User: Acidic side chains and arginines share the helices and loops of this site on a RidA family protein, so an antibody Fv must accommodate both charges while finding somewhere to pack.

The target is: MSKPEFFATPGYGETQSENMHYSQAVRIGDRVETSGQGGWDDGFEFPETLEEEIVRAFDNVERTLRAAGSSWADVVHVNSYHVLGDDSFDDHNRVMVEQFRKRMGERKPIWTESGVTALGHPKMRVEIRVTAVDQGIADD

The starting Fv is: VH: DVQLVESGGGLVQPGGSLRLSCTVSGISLSSISITWVRQAPGKGLEYIGYISSVGKTNYADSVKGRFTISKDTSKNTVYLQMNSLRAEDTAVYYCARTNYDRGGFDLWGQGTLVTVSS VL: DIQMTQSPSTLSASVGDRVTITCQSSQNSRRIYALSWYQQKPGKAPKLLIYWIDRLQSGVPSRFSGSGSGTEFTLTISSLQPDDFATYYCAGLLPDGLITFGQGTKLEIK

In silico complex, binder last:
Amino acid sequence: MSKPEFFATPGYGETQSENMHYSQAVRIGDRVETSGQGGWDDGFEFPETLEEEIVRAFDNVERTLRAAGSSWADVVHVNSYHVLGDDSFDDHNRVMVEQFRKRMGERKPIWTESGVTALGHPKMRVEIRVTAVDQGIADD
Amino acid sequence: DVQLVESGGGLVQPGGSLRLSCTVSGISLSSISITWVRQAPGKGLEYIGYISSVGKTNYADSVKGRFTISKDTSKNTVYLQMNSLRAEDTAVYYCARTNYDRGGFDLWGQGTLVTVSS
Amino acid sequence: DIQMTQSPSTLSASVGDRVTITCQSSQNSRRIYALSWYQQKPGKAPKLLIYWIDRLQSGVPSRFSGSGSGTEFTLTISSLQPDDFATYYCAGLLPDGLITFGQGTKLEIK
Repeated sequence: MSKPEFFATPGYGETQSENMHYSQAVRIGDRVETSGQGGWDDGFEFPETLEEEIVRAFDNVERTLRAAGSSWADVVHVNSYHVLGDDSFDDHNRVMVEQFRKRMGERKPIWTESGVTALGHPKMRVEIRVTAVDQGIADD
Repeated sequence: DVQLVESGGGLVQPGGSLRLSCTVSGISLSSISITWVRQAPGKGLEYIGYISSVGKTNYADSVKGRFTISKDTSKNTVYLQMNSLRAEDTAVYYCARTNYDRGGFDLWGQGTLVTVSS
Repeated sequence: DIQMTQSPSTLSASVGDRVTITCQSSQNSRRIYALSWYQQKPGKAPKLLIYWIDRLQSGVPSRFSGSGSGTEFTLTISSLQPDDFATYYCAGLLPDGLITFGQGTKLEIK
């Protein structure tokens, strides 16, 4: 079994590793697991709209995967957690599914989605963690 | 709003030392990463090294062992200590903010000229 | 280590032309943290144009676009304007913070 390798997302992940004592990704052989990523910037500020926050969370998952030598193209499993407030699951899922198509094309990951009362920051409406498995990189 | 200003450039003899400064205003140095990039006269851009928001450093092979990057958060300033200078180190030296959210250098200083000559 | 090989070294073009500048990476795009493009005019610091391969930096005209996959990346100017005559650089950023610039492409007026 390959030894686990741990990674911090460049930028905010290095700050979190220093201050909160955790990593954003681990690689074990051809498998990468991420911690939950929110829609924050490197200063932990959040976009005003739900759409922008979800898009940024997908960007932060990509940043985290790239730190570990992976990308959305290798994602096989998605867990997402949502604070709905006045929005609906339909409001969230419209953006989630658009992002799945954009980032994974023909690949359809398995997906578990949960509504929760709170996430790790009071402004968070979404948190996403993924499992990726190396598929061999298709250059074409 | 956010600005980077290099200073400390000048004429130095081969084998000498020089310390450059990159003063940051409008944001705390504890929340950003700074990269040093140089450009020899008439040449392209060359990565030198960086210092992360948490103080982690990395250097290009061409300067490793001779150059050291440090910061003083109380002065909001990054330093590039250059030792054992050679003629090949003659360049304009820029500091730039590494924006990992955009994966690029979205803010640059004006540059400071270092000339290594007898 | 990563190498970025940029071509052409010099490009002569007229206002209104479509121009393309190519950057070849020694590593696949998914092994690179980020790929970006910069414009530099004489005596000035570089300016970020494109980040994340194909995203336009705020304030950059829409005639600029980026693309790429695998090891080949391109910067395209769809209709060259007088303000676009400059030197262009690509840069690859690795996850550990190491950066490599292409050698540059000088875009000159024909």

How should I read the designs?

Expert: All structures and binding effects here are inferred by computation, not observed. Each design is compared with the baseline, the best so far. Numbering runs sequentially along each chain, without an antibody scheme, and residues with no chain label are the target's.

User: What does light-chain R30S do in CDR-L1?

Expert: It is predicted to impair binding. The arginine forms salt bridges with D74 and D134, hydrogen-bonds to the G69 backbone and rests against I137. Serine only grazes the surface, probably lacking the reach and charge for this acidic patch.

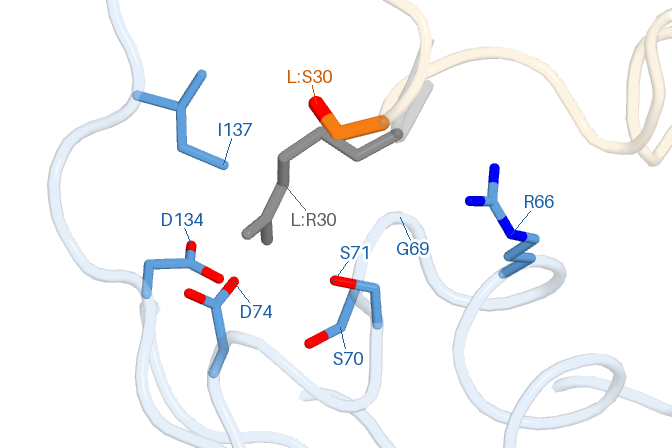
Light-chain R30S near D74 and D134, with the old side chain gray, the new one orange and target residues blue. Only one of the repeated predictions is pictured each time, with dashes for its possible hydrogen bonds; the text counts only contacts that most of the models share.

User: And heavy-chain V54D, in CDR-H2?

Expert: Predicted affinity decreases. Valine packs against E14, whereas aspartate makes no lasting contact. A carboxylate is plausibly unwelcome beside a helix carrying E14 and E18.

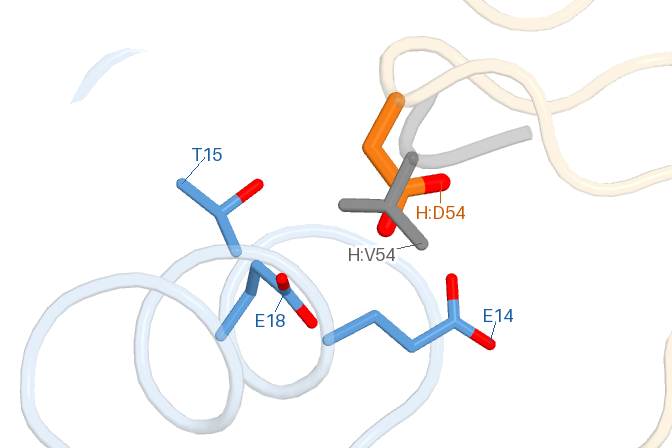
Heavy-chain V54D beside E14, T15 and E18.

User: What about heavy-chain S52L, in the same loop?

Expert: Predicted affinity is essentially unchanged. Leucine packs against E14, which serine only brushes, and light-chain Y33 gains a backbone hydrogen bond to R66. These additions bring no clear benefit, so the serine stays.

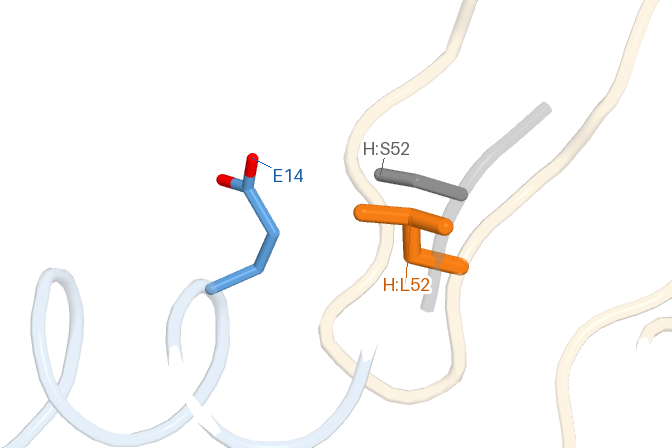
Heavy-chain S52L beside E14.

User: How does light-chain Y33D fare?

Expert: The modelled interface deteriorates sharply. Tyrosine lies against P10 and R63 and hydrogen-bonds to R63; with aspartate, no reliable binding arrangement emerges. An acid near arginine sounds attractive, but it probably cannot replace the ring's broad packing surface.

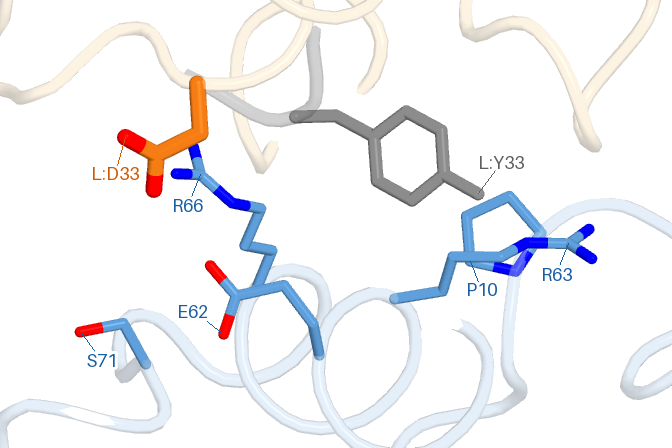
Light-chain Y33D laid onto the baseline pose, near P10, R63 and R66.

User: Suppose heavy-chain S52H comes with light-chain I32T and Y33R?

Expert: This is expected to reduce affinity greatly. The Fv has no dependable placement, so new contacts cannot be read. Light-chain I32 normally bonds to R66 through its backbone, which threonine could also do. Replacing the tyrosine with a positive charge near R63 is a likelier culprit, though the mutations are not separated.

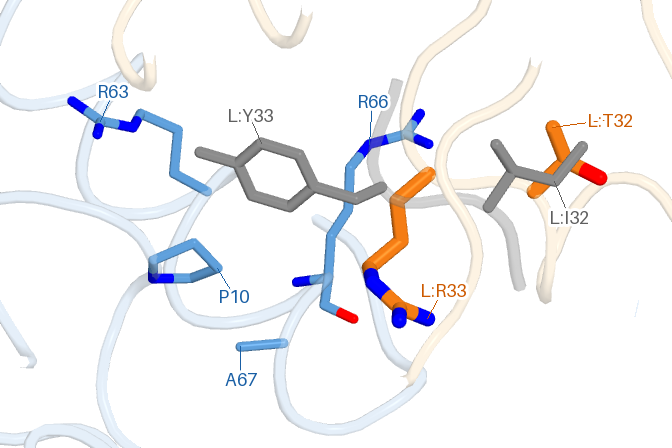
Light-chain Y33R and I32T laid onto the baseline pose, near P10, R63 and R66.

User: What of light-chain Y33K, W52D, R55K and P95G together?

Expert: They are predicted to impair binding severely, leaving the pose uncertain. Besides the tyrosine, they replace the CDR-L2 tryptophan against R63, the arginine paired with D59, and the CDR-L3 proline against A67. Lost packing could explain this, but no single mutation can be blamed.

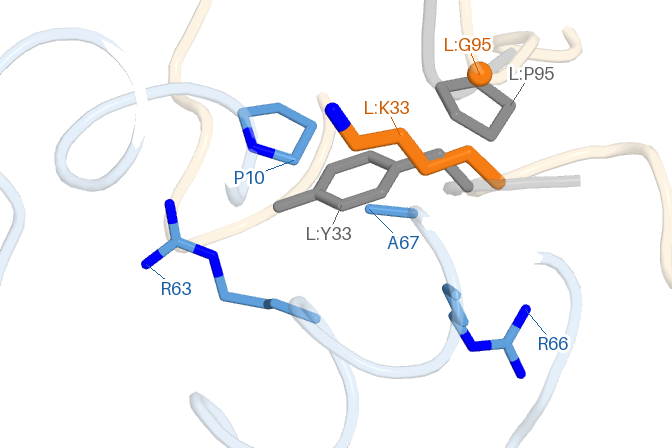
Light-chain Y33K and P95G laid onto the baseline pose, near P10, R63 and A67.

User: What happens with heavy-chain D101E, in CDR-H3?

Expert: Predicted affinity increases, and this becomes the baseline. Aspartate forms a salt bridge with R63. Glutamate instead packs against D41 and D42 and hydrogen-bonds to the D42 backbone. Its extra methylene may allow a fit that outweighs the nearby negative charges, though charge alone would suggest the opposite result.

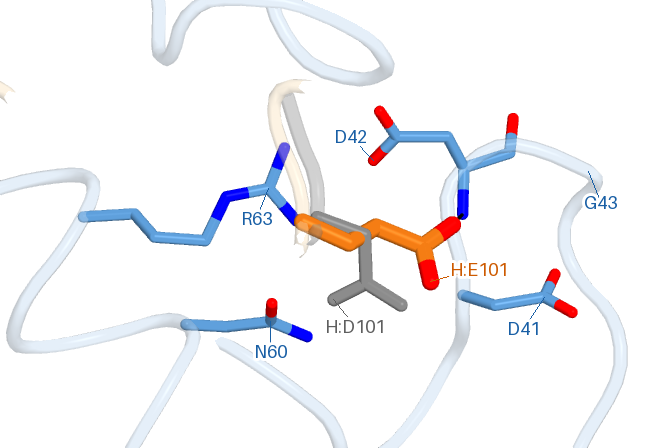
Heavy-chain D101E among D41, D42 and R63.

User: Next come heavy-chain S53L, V54L and Y100F with light-chain R30K. What follows?

Expert: The modelled interface improves, and all four carry forward. In the heavy chain, L54 packs against E18 as well as E14, L53 only skims the target, and S52 gains a hydrogen bond to E14. Heavy-chain F100 keeps the tyrosine's packing on P10 and G11 and its backbone bond to R63. Light-chain K30 touches D74 only lightly, where arginine had a salt bridge. Better coverage of the glutamates' aliphatic stems may help, but the credit belongs to the group.

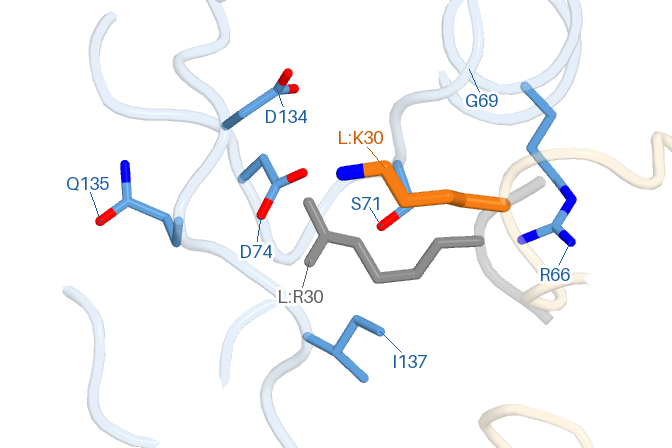
Light-chain R30K near G69, D74 and D134.

User: And heavy-chain S31K and S33A with light-chain N28A?

Expert: The modelled interface is about as good as before, so the baseline stands. Neither CDR-H1 position engages the target before or after. Light-chain N28 loses only a glancing touch on I137, while light-chain K30 settles against G69.

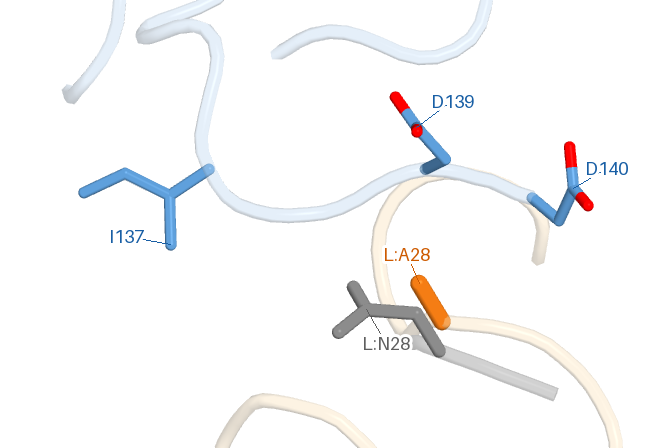
Light-chain N28A near I137, D139 and D140.

User: What about heavy-chain T98A, F100Y and E101D?

Expert: Predicted affinity decreases steeply. In the heavy chain, position 98 makes no steady contact either way, and Y100 matches the phenylalanine's contacts. Heavy-chain D101 regains the R63 salt bridge, but loses the packing and backbone bond at D42 while staying near both acids. Heavy-chain S52 also loses its bond to E14. This fits the earlier preference for glutamate, without isolating it.

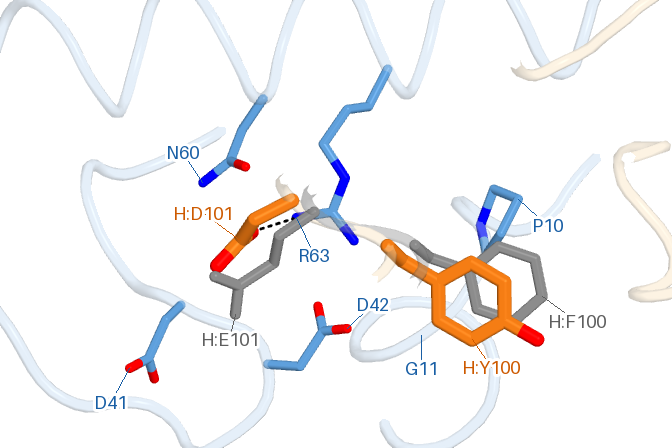
Heavy-chain E101D and F100Y near P10, G11, D41, D42 and R63.

User: With those acids nearby, what does heavy-chain E101R do?

Expert: It is expected to reduce affinity substantially. Arginine leaves D41 and D42 to pair with D59, close to the positive R56. Some packing appears elsewhere, but heavy-chain F100 and light-chain W52 lose their contacts with R63, and light-chain S29 its backbone bond to R66. The new salt bridge seems to come at the expense of the central contacts.

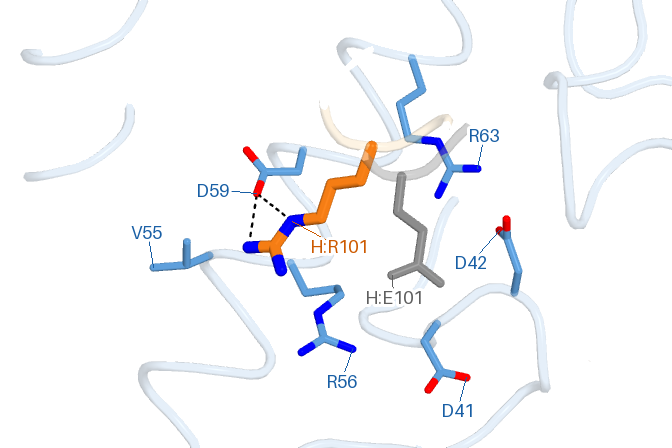
Heavy-chain E101R among D41, D42, R56, D59 and R63.

User: How do heavy-chain T98L and F105L with light-chain N28A fare?

Expert: They are expected to enhance affinity, and join the baseline. None of the new residues holds a steady target contact, and light-chain W52 loses packing against R66, so contacts do not explain the gain. Light-chain N28A also appeared in a neutral design, hinting that the leucines matter, perhaps by shaping CDR-H3.

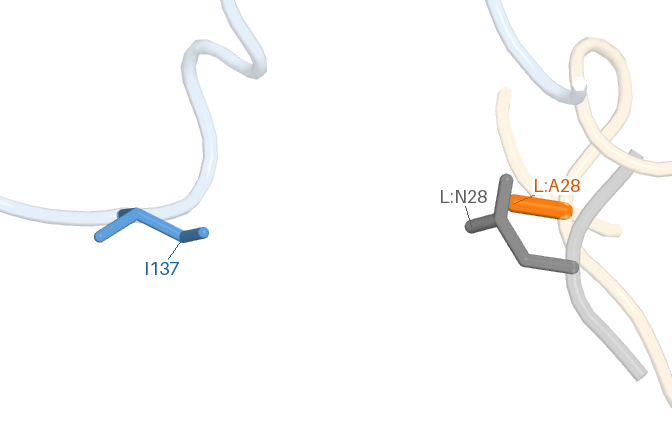
Light-chain N28A near I137.

User: What about heavy-chain F100I and E101P with light-chain K30R?

Expert: The modelled interface deteriorates badly, with no trustworthy pose. The ring against P10 and G11 and the glutamate bonded to D42 are both removed, and proline may distort the loop. Light-chain K30 pairs with D74 in this baseline, as arginine did earlier, so the heavy-chain mutations are the likelier cause.

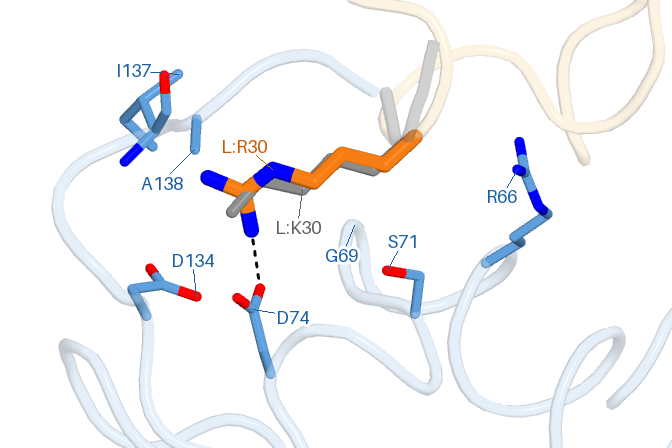
Light-chain K30R laid onto the baseline pose, near G69, D74 and D134.

User: And heavy-chain S52T with light-chain W52Y and P95A?

Expert: This is predicted to impair binding markedly. Heavy-chain T52 keeps the E14 hydrogen bond and adds packing, and light-chain A95 still meets A67. Light-chain Y52, however, scarcely reaches R63, where tryptophan packed. The smaller ring is a plausible cause, though losing proline's rigidity could also matter.

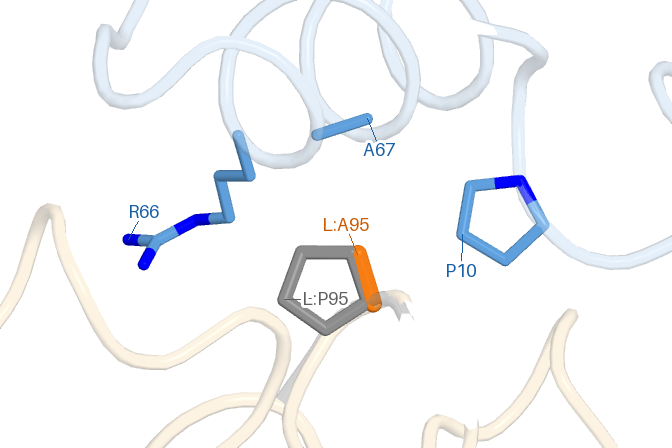
Light-chain P95A near P10, R66 and A67.

User: Which design comes out best?

Expert: It carries heavy-chain S53L, V54L, T98L, Y100F, D101E and F105L with light-chain N28A and R30K. Its predicted binding is far better than the start's, and its interface is confidently modelled.

Its sequence is: VH: DVQLVESGGGLVQPGGSLRLSCTVSGISLSSISITWVRQAPGKGLEYIGYISLLGKTNYADSVKGRFTISKDTSKNTVYLQMNSLRAEDTAVYYCARLNFERGGLDLWGQGTLVTVSS VL: DIQMTQSPSTLSASVGDRVTITCQSSQASKRIYALSWYQQKPGKAPKLLIYWIDRLQSGVPSRFSGSGSGTEFTLTISSLQPDDFATYYCAGLLPDGLITFGQGTKLEIK

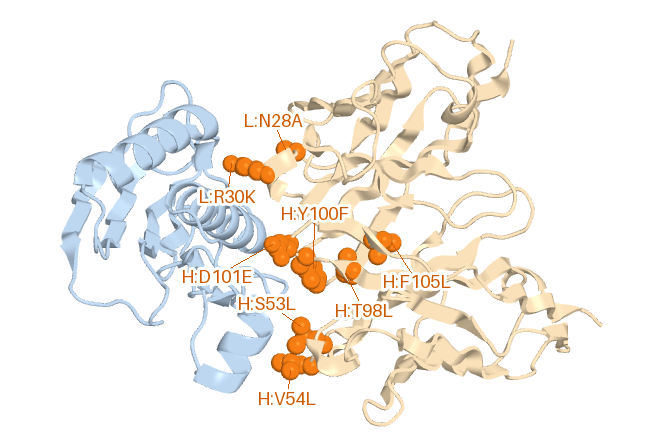
The final complex, with the target pale blue, the binder pale orange and side chains that differ from the start as orange spheres.

User: So what does this target want from a binder?

Expert: The predictions favor aromatic packing around P10, G11 and R63, from light-chain Y33 and W52 and heavy-chain F100. Light-chain S29 and I32 hold R66 through their backbones, and light-chain P95 covers A67. Long cations at light-chain 30 and 55 meet D74 and D59. Heavy-chain 101 does best as glutamate reaching the D42 backbone, while heavy-chain 54 suits an aliphatic side chain against E14 and E18, with heavy-chain S52 bonding to E14.

They disfavor charged replacements for light-chain Y33, serine at light-chain 30, aspartate at heavy-chain 54 and arginine at heavy-chain 101. Shrinking light-chain W52 looks risky too, though it only occurs in combinations. Avoid trading close packing for a hoped-for salt bridge.